Reading the interface of a nanobody against a bacterial antitoxin

The starting design is a 122-residue nanobody that sits along a strand of its target, the antidote component of a bacterial toxin-antitoxin system, and reaches onto a neighboring helix. All structures here are modeled, and the binding outcomes are predictions drawn from them, not measurements.

Target sequence: MATHNATIERKDSSATLKLALGETVLDIVLTEDKPNDVKTVFNKLLEQLKSGEFDFNLSDEKEDLYFHICKEYITQLNAELKSTYKELQDNGLL

Starting design: EVQLVESGGGLVQPGGSLRLSCAASGFTISSYAMSWVRQAPGKGLEWIGRIYNELITAYNPSLESLVTISRDNSKNTLYLQMNSLRAEDTATYYCARAADRSLLKNFNMDYWGQGTTVTVSS

The predicted pose of the binder on its target:
Amino acid sequence: MATHNATIERKDSSATLKLALGETVLDIVLTEDKPNDVKTVFNKLLEQLKSGEFDFNLSDEKEDLYFHICKEYITQLNAELKSTYKELQDNGLL
Amino acid sequence: EVQLVESGGGLVQPGGSLRLSCAASGFTISSYAMSWVRQAPGKGLEWIGRIYNELITAYNPSLESLVTISRDNSKNTLYLQMNSLRAEDTATYYCARAADRSLLKNFNMDYWGQGTTVTVSS
């Protein structure tokens, strides 16, 4: 399974997490005033991606607030997607 | 009845910028994912991108650095900002409403506008 790139583009008071999904780049806006919206977005990502083999590599070295938020969510997303994909594969549901 | 009307097309020089508008009526754009698609003369449809809400936008990777999709929900209007335009960006640009909120399907539109033509020429 090929690794998919994730990057962070930063602005004044926000950042955008960019996920490469093959023929699509998904932009997810991160703002300080709507943290629950970001969590909801990542839960929906898990639901929609669970039938494919995805593994995101976060390419960012700033280690600021946005990096730590994205790293936490990407790490959790990768783990849950890998677990779900393996379960489907083991049960012949792919 | 659902209607989508694009505007803002025209003649622009290479390297220029242009913002297209799509006025929606008969539905609330904030309730749907909204898309931009273009068709160059003699070519097939090319998906540009889709906005799901103020936090989530999806783009064709080959166009991502050139375009930005946004909307103004109070005006029920979708926008496409295009920068650094080239002759190959000459096309008819369509806005369209997605039939569902899929993150992986680029062509799932149920209603289309009539298009607005952009010509990039020196």

Residues are numbered sequentially along each chain, not by an antibody scheme. In the binder's CDR2, L55, T57 and Y59 form backbone-to-backbone hydrogen bonds with target V29, D27 and V25, while I56 rests against target L26 and V41. In CDR3, L103 and L104 meet the helix around target L45, Q48 and L49, and N106 hydrogen-bonds to target T24. From the framework, W47 and P61 together cover target E23 through V25, and E64 forms a salt bridge with target K18 while lying near the like-charged target D27. Each mutant is made from the best design so far, the incumbent, and compared with it.

Under T57H, the interface is predicted to become neither stronger nor weaker. Threonine and histidine make the same backbone hydrogen bond from CDR2 to target D27. A main-chain bond needs no particular side chain, which probably explains the tie. The incumbent keeps T57.

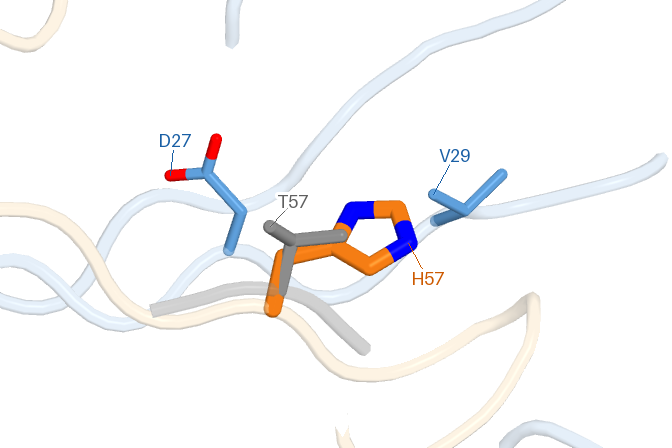
T57H beside target D27 and V29, with the old side chain gray, the new one orange and target residues blue. Throughout, dashed lines are the polar contacts of just the one model drawn; the description keeps to bonds found in a majority of the models.

The likely effect of Y59M is that modeled binding gets weaker. Methionine preserves the backbone bond to target V25 but gives up the tyrosine's packing against target D27, and binder I56 loses touch with target L26. Here the side chain seems to matter too, and Y59 stays.

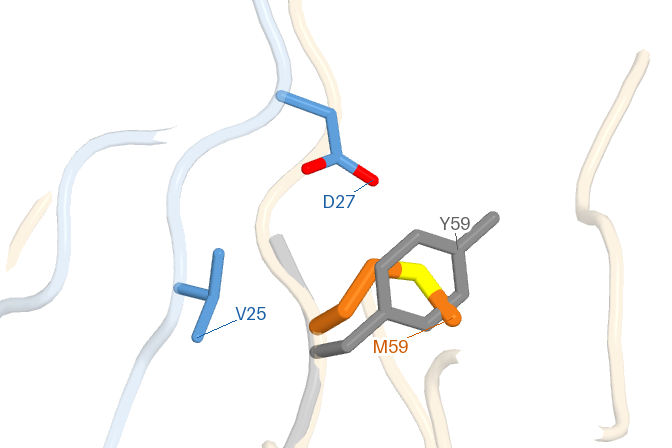
Y59M beside target V25 and D27.

The model suggests that L103W leaves affinity far lower than before. This CDR3 leucine fits between strand and helix, touching target L26, L45 and Q48, with a backbone hydrogen bond to Q48. The mutant cannot be placed reliably, plausibly because tryptophan is too bulky for that space.

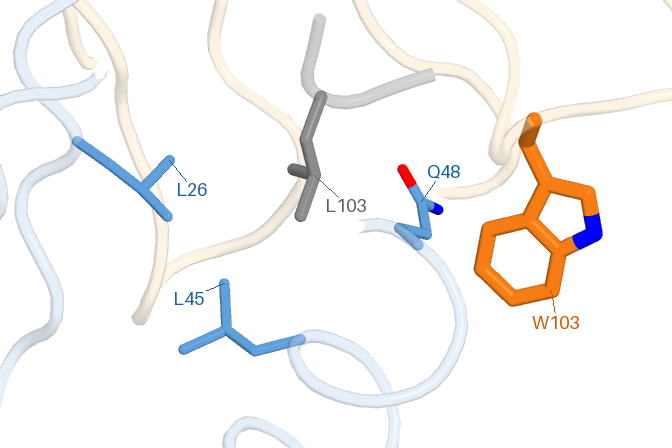
L103W overlaid on the earlier pose, with target L26, L45 and Q48.

For L55E, predicted binding shows a large loss relative to the incumbent. Besides its backbone bond, the CDR2 leucine lies against target V29 and D37. The mutant has no dependable binding arrangement. Glutamate would replace a nonpolar contact with a negative charge beside an aspartate, a likely source of repulsion.

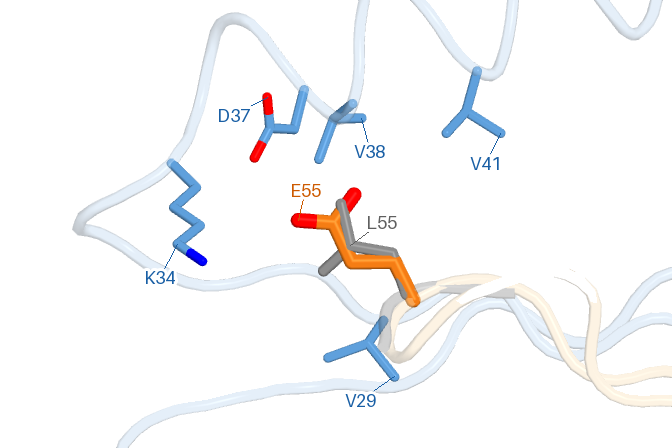
L55E overlaid on the earlier pose, with target V29, K34, D37, V38 and V41.

The prediction for Y52R is that binding is sharply down. This CDR2 tyrosine only grazes target L26, yet the mutant's placement becomes uncertain. So slight a contact does not explain the loss. The ring may support the binder's loops, or arginine's charge may be unwelcome near target K44.

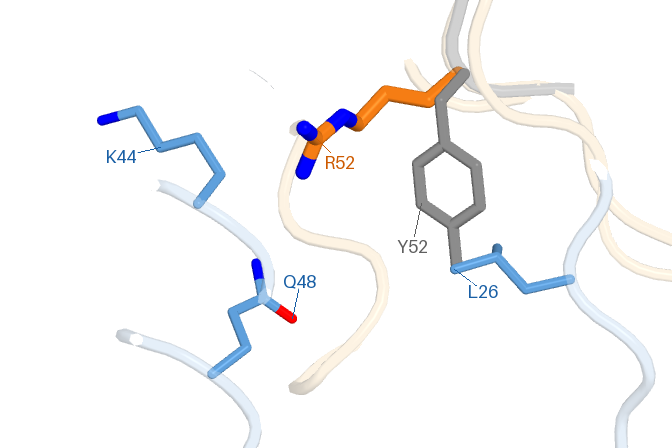
Y52R overlaid on the earlier pose, with target L26, K44 and Q48.

Under A58F, the interface is expected to become much weaker. The alanine sits between two of CDR2's backbone-bonded residues and lightly brushes target T24, V25 and L26. With phenylalanine, no convincing complex emerges. The ring probably needs more room than the paired backbones leave.

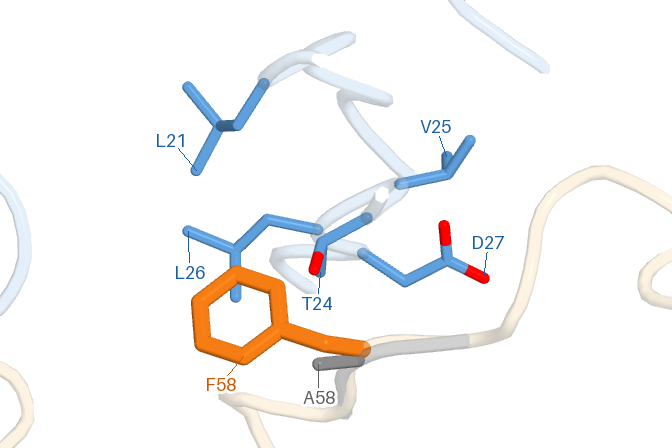
A58F overlaid on the earlier pose, with target L21 and T24 through D27.

The likely effect of Y59L is that computed binding gets much weaker. Where tyrosine bonds to the backbone of target V25 and leans on target D27, the leucine mutant yields no trustworthy geometry. Taken with methionine, this suggests that a hydrophobic chain is a poor substitute for the flat tyrosine ring.

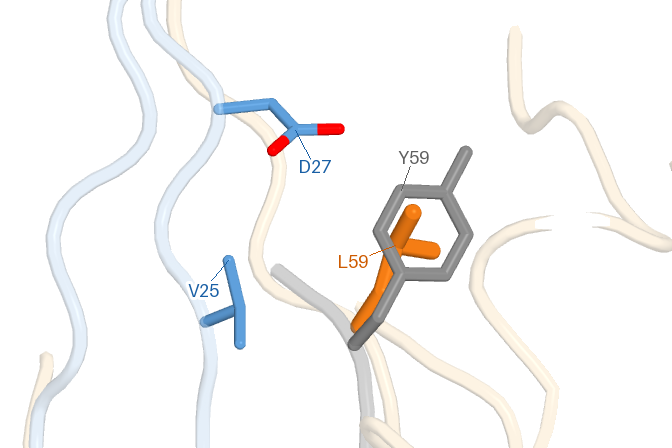
Y59L beside target V25 and D27.

The model suggests that N106H leaves affinity higher than before. Histidine retains the asparagine's hydrogen bond to target T24, adds another to the backbone of target E23, and packs against that residue. Its ring offers both polar atoms and a flat surface, which appears to suit the spot where the target's loop becomes a strand. This mutant becomes the incumbent.

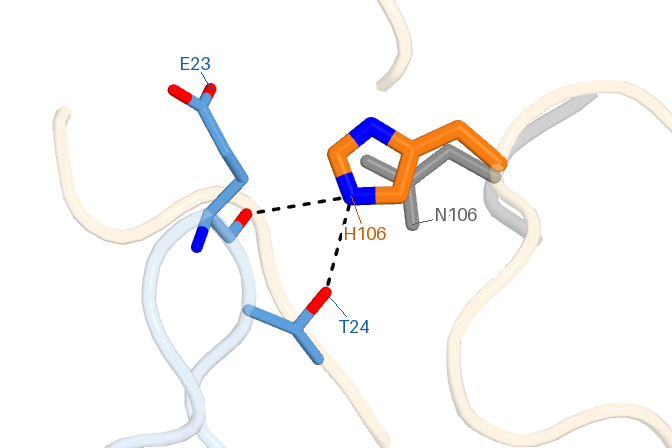
N106H beside target E23 and T24.

For R101D, predicted binding shows a gain over the incumbent. The CDR3 arginine hardly reaches target Q48. Aspartate forms a salt bridge with target K44 and hydrogen-bonds to Q48 through both side chain and backbone, while binder L103 gains contact with K44. Reversing the charge probably turns an unfavorable neighbor of the lysine into a partner. R101D is carried forward with N106H.

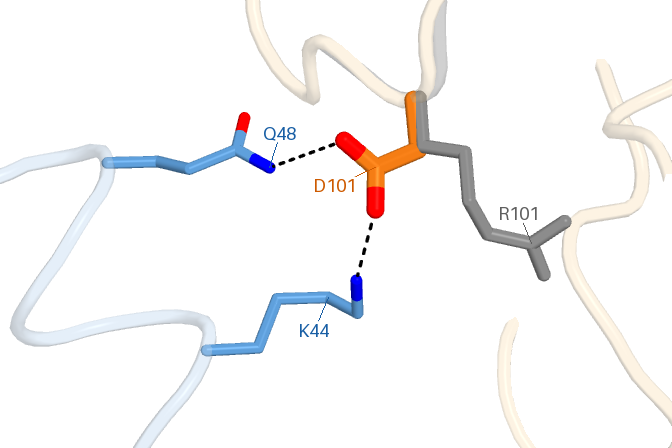
R101D beside target K44 and Q48.

The prediction for A58Y is that binding is far down. Alanine's light touch on target T24, V25 and L26 gives way to a complex too uncertain to interpret. As with phenylalanine, crowding is the likely cause, and neither the hydroxyl nor the improved CDR3 makes up for it.

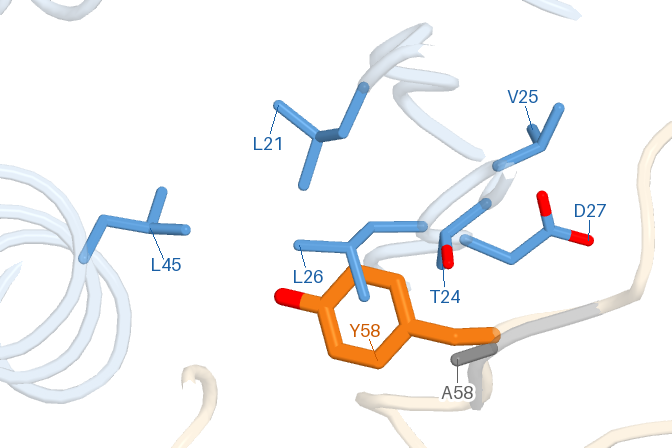
A58Y overlaid on the earlier pose, with target L21, T24 through D27, and L45.

Under I56Y, the modeled interface becomes much weaker. In the incumbent, this CDR2 isoleucine contacts V41 and K44 on the target helix. Tyrosine finds no consistent partner and the binder shifts: L55 leaves target D37, P61 leaves target V25, and D101 loses its backbone bond to target Q48. One oversized side chain apparently disturbs the whole interface.

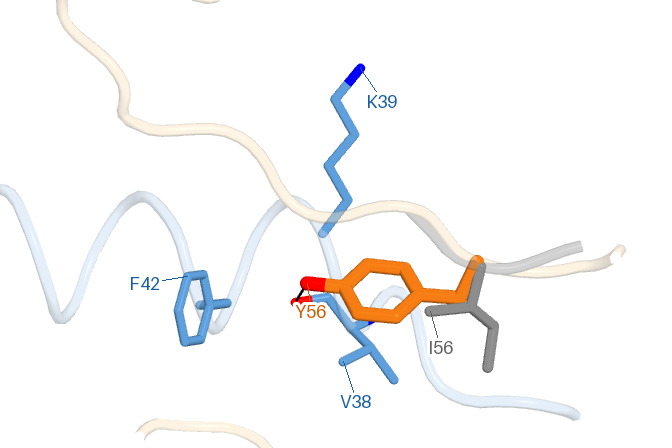
I56Y with the old binder overlaid on the new pose, beside target V38, K39 and F42.

The expected effect of A58V is that binding gets weaker. Valine presses against target T24 and L26, which alanine only skims. More contact need not mean a better fit, and even this modest bulk may strain the backbone pairing on either side.

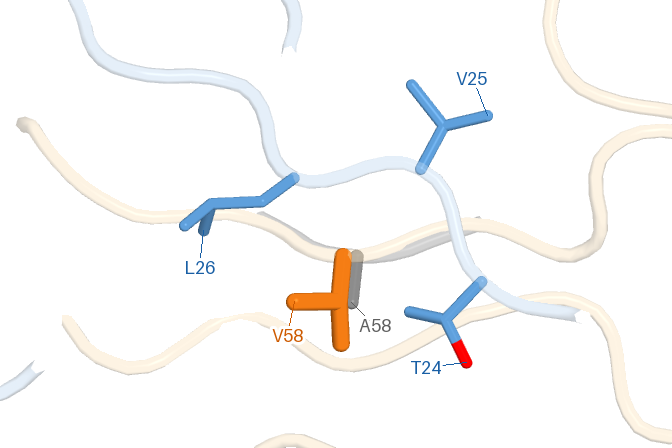
A58V beside target T24, V25 and L26.

The model suggests that S102H leaves affinity about where it was. In CDR3, histidine rests on target Q48, which serine scarcely meets. However, binder D101 loses its backbone bond to that glutamine, and binder W47 loses contact with target T24. The changes may cancel, and S102 stays.

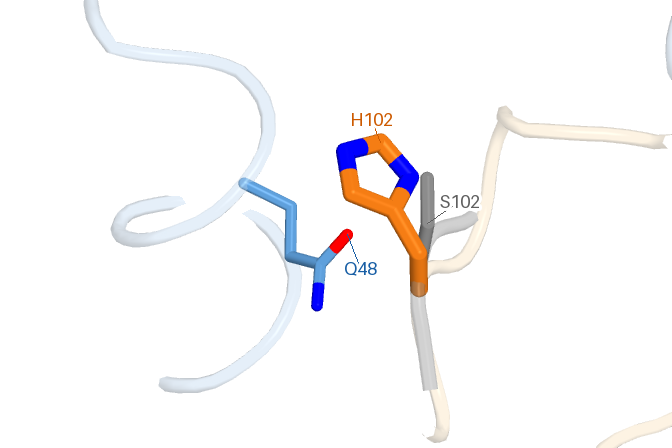
S102H beside target Q48.

For A58Q, predicted binding shows a loss relative to the incumbent. Unlike alanine, glutamine hydrogen-bonds to target T24 and packs against both T24 and L26, and binder H106 also settles against T24. Elsewhere, binder L103 leaves target L45, D101 loses its backbone bond to target Q48, and H106 loses its bond to target E23. Making room at position 58 seems to cost CDR3 its fit.

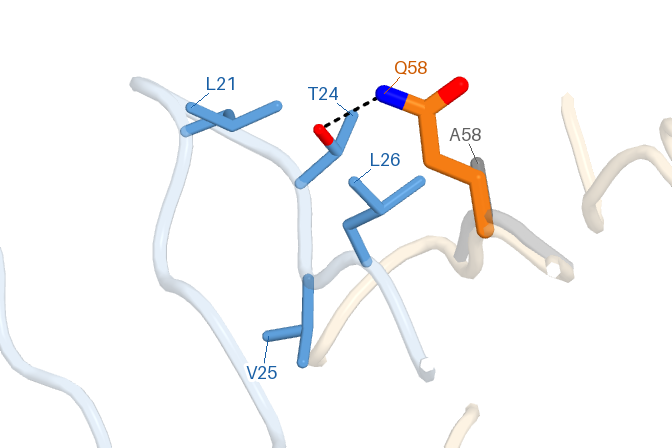
A58Q beside target L21, T24, V25 and L26.

The prediction for I56V is that binding is flat. The shorter valine keeps the contact with target V41 and touches target L26 in place of K44. A smaller aliphatic side chain appears tolerable without offering an advantage, so the incumbent is unchanged.

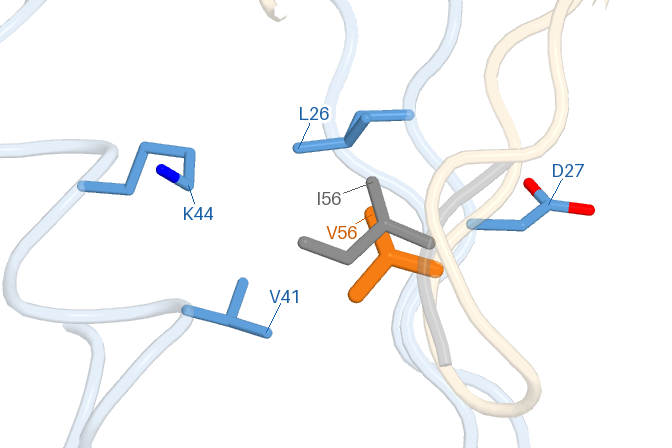
I56V beside target L26, D27, V41 and K44.

Under I56L, the interface is predicted to become stronger. Leucine meets target V41 and K44 just as isoleucine does, but the neighboring binder L55 now also reaches target T31 and V38. Moving the side chain's branch away from the backbone may let this part of CDR2 settle more closely. The mutation is kept.

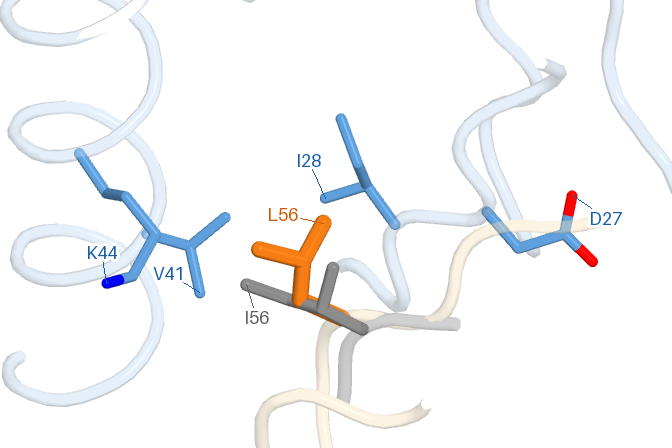
I56L beside target D27, I28, V41 and K44.

The best design of the series is I56L+R101D+N106H. Its interface is confidently modeled, and its predicted binding is far better than that of the start.

Final design: EVQLVESGGGLVQPGGSLRLSCAASGFTISSYAMSWVRQAPGKGLEWIGRIYNELLTAYNPSLESLVTISRDNSKNTLYLQMNSLRAEDTATYYCARAADDSLLKHFNMDYWGQGTTVTVSS

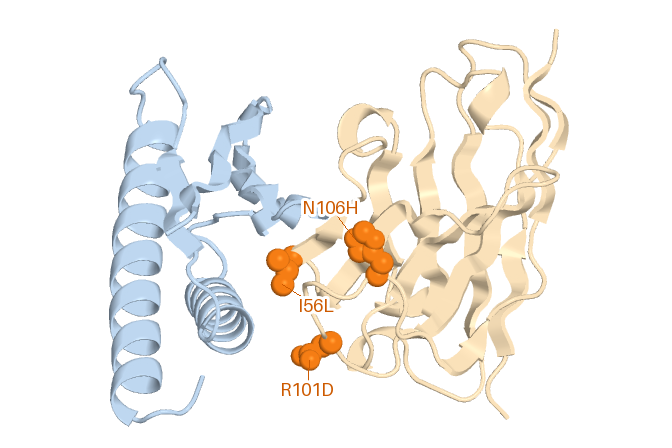
The final complex, with the target pale blue, the binder pale orange and the side chains that differ from the start as orange spheres.

Against this target, the predictions favor a CDR2 that pairs its backbone with the strand from target V25 to V29. That stretch of the binder does best with leucines at 55 and 56, a small alanine at 58 and tyrosine at 59, with Y52 retained nearby. In CDR3, they favor aspartate at 101 facing target K44 and Q48, leucine at 103 between strand and helix, and histidine at 106 for target E23 and T24. Binder positions 57 and 102 accept histidine without benefit. Binder W47, P61, E64 and L104 also contact the target, though no mutant tests them.

The changes to avoid are those tried that enlarge A58, large aromatics at 56 or 103, aliphatic replacements for Y59, glutamate at 55 and arginine at 52. A new contact tends to help predicted binding when it leaves the rest of the interface in place.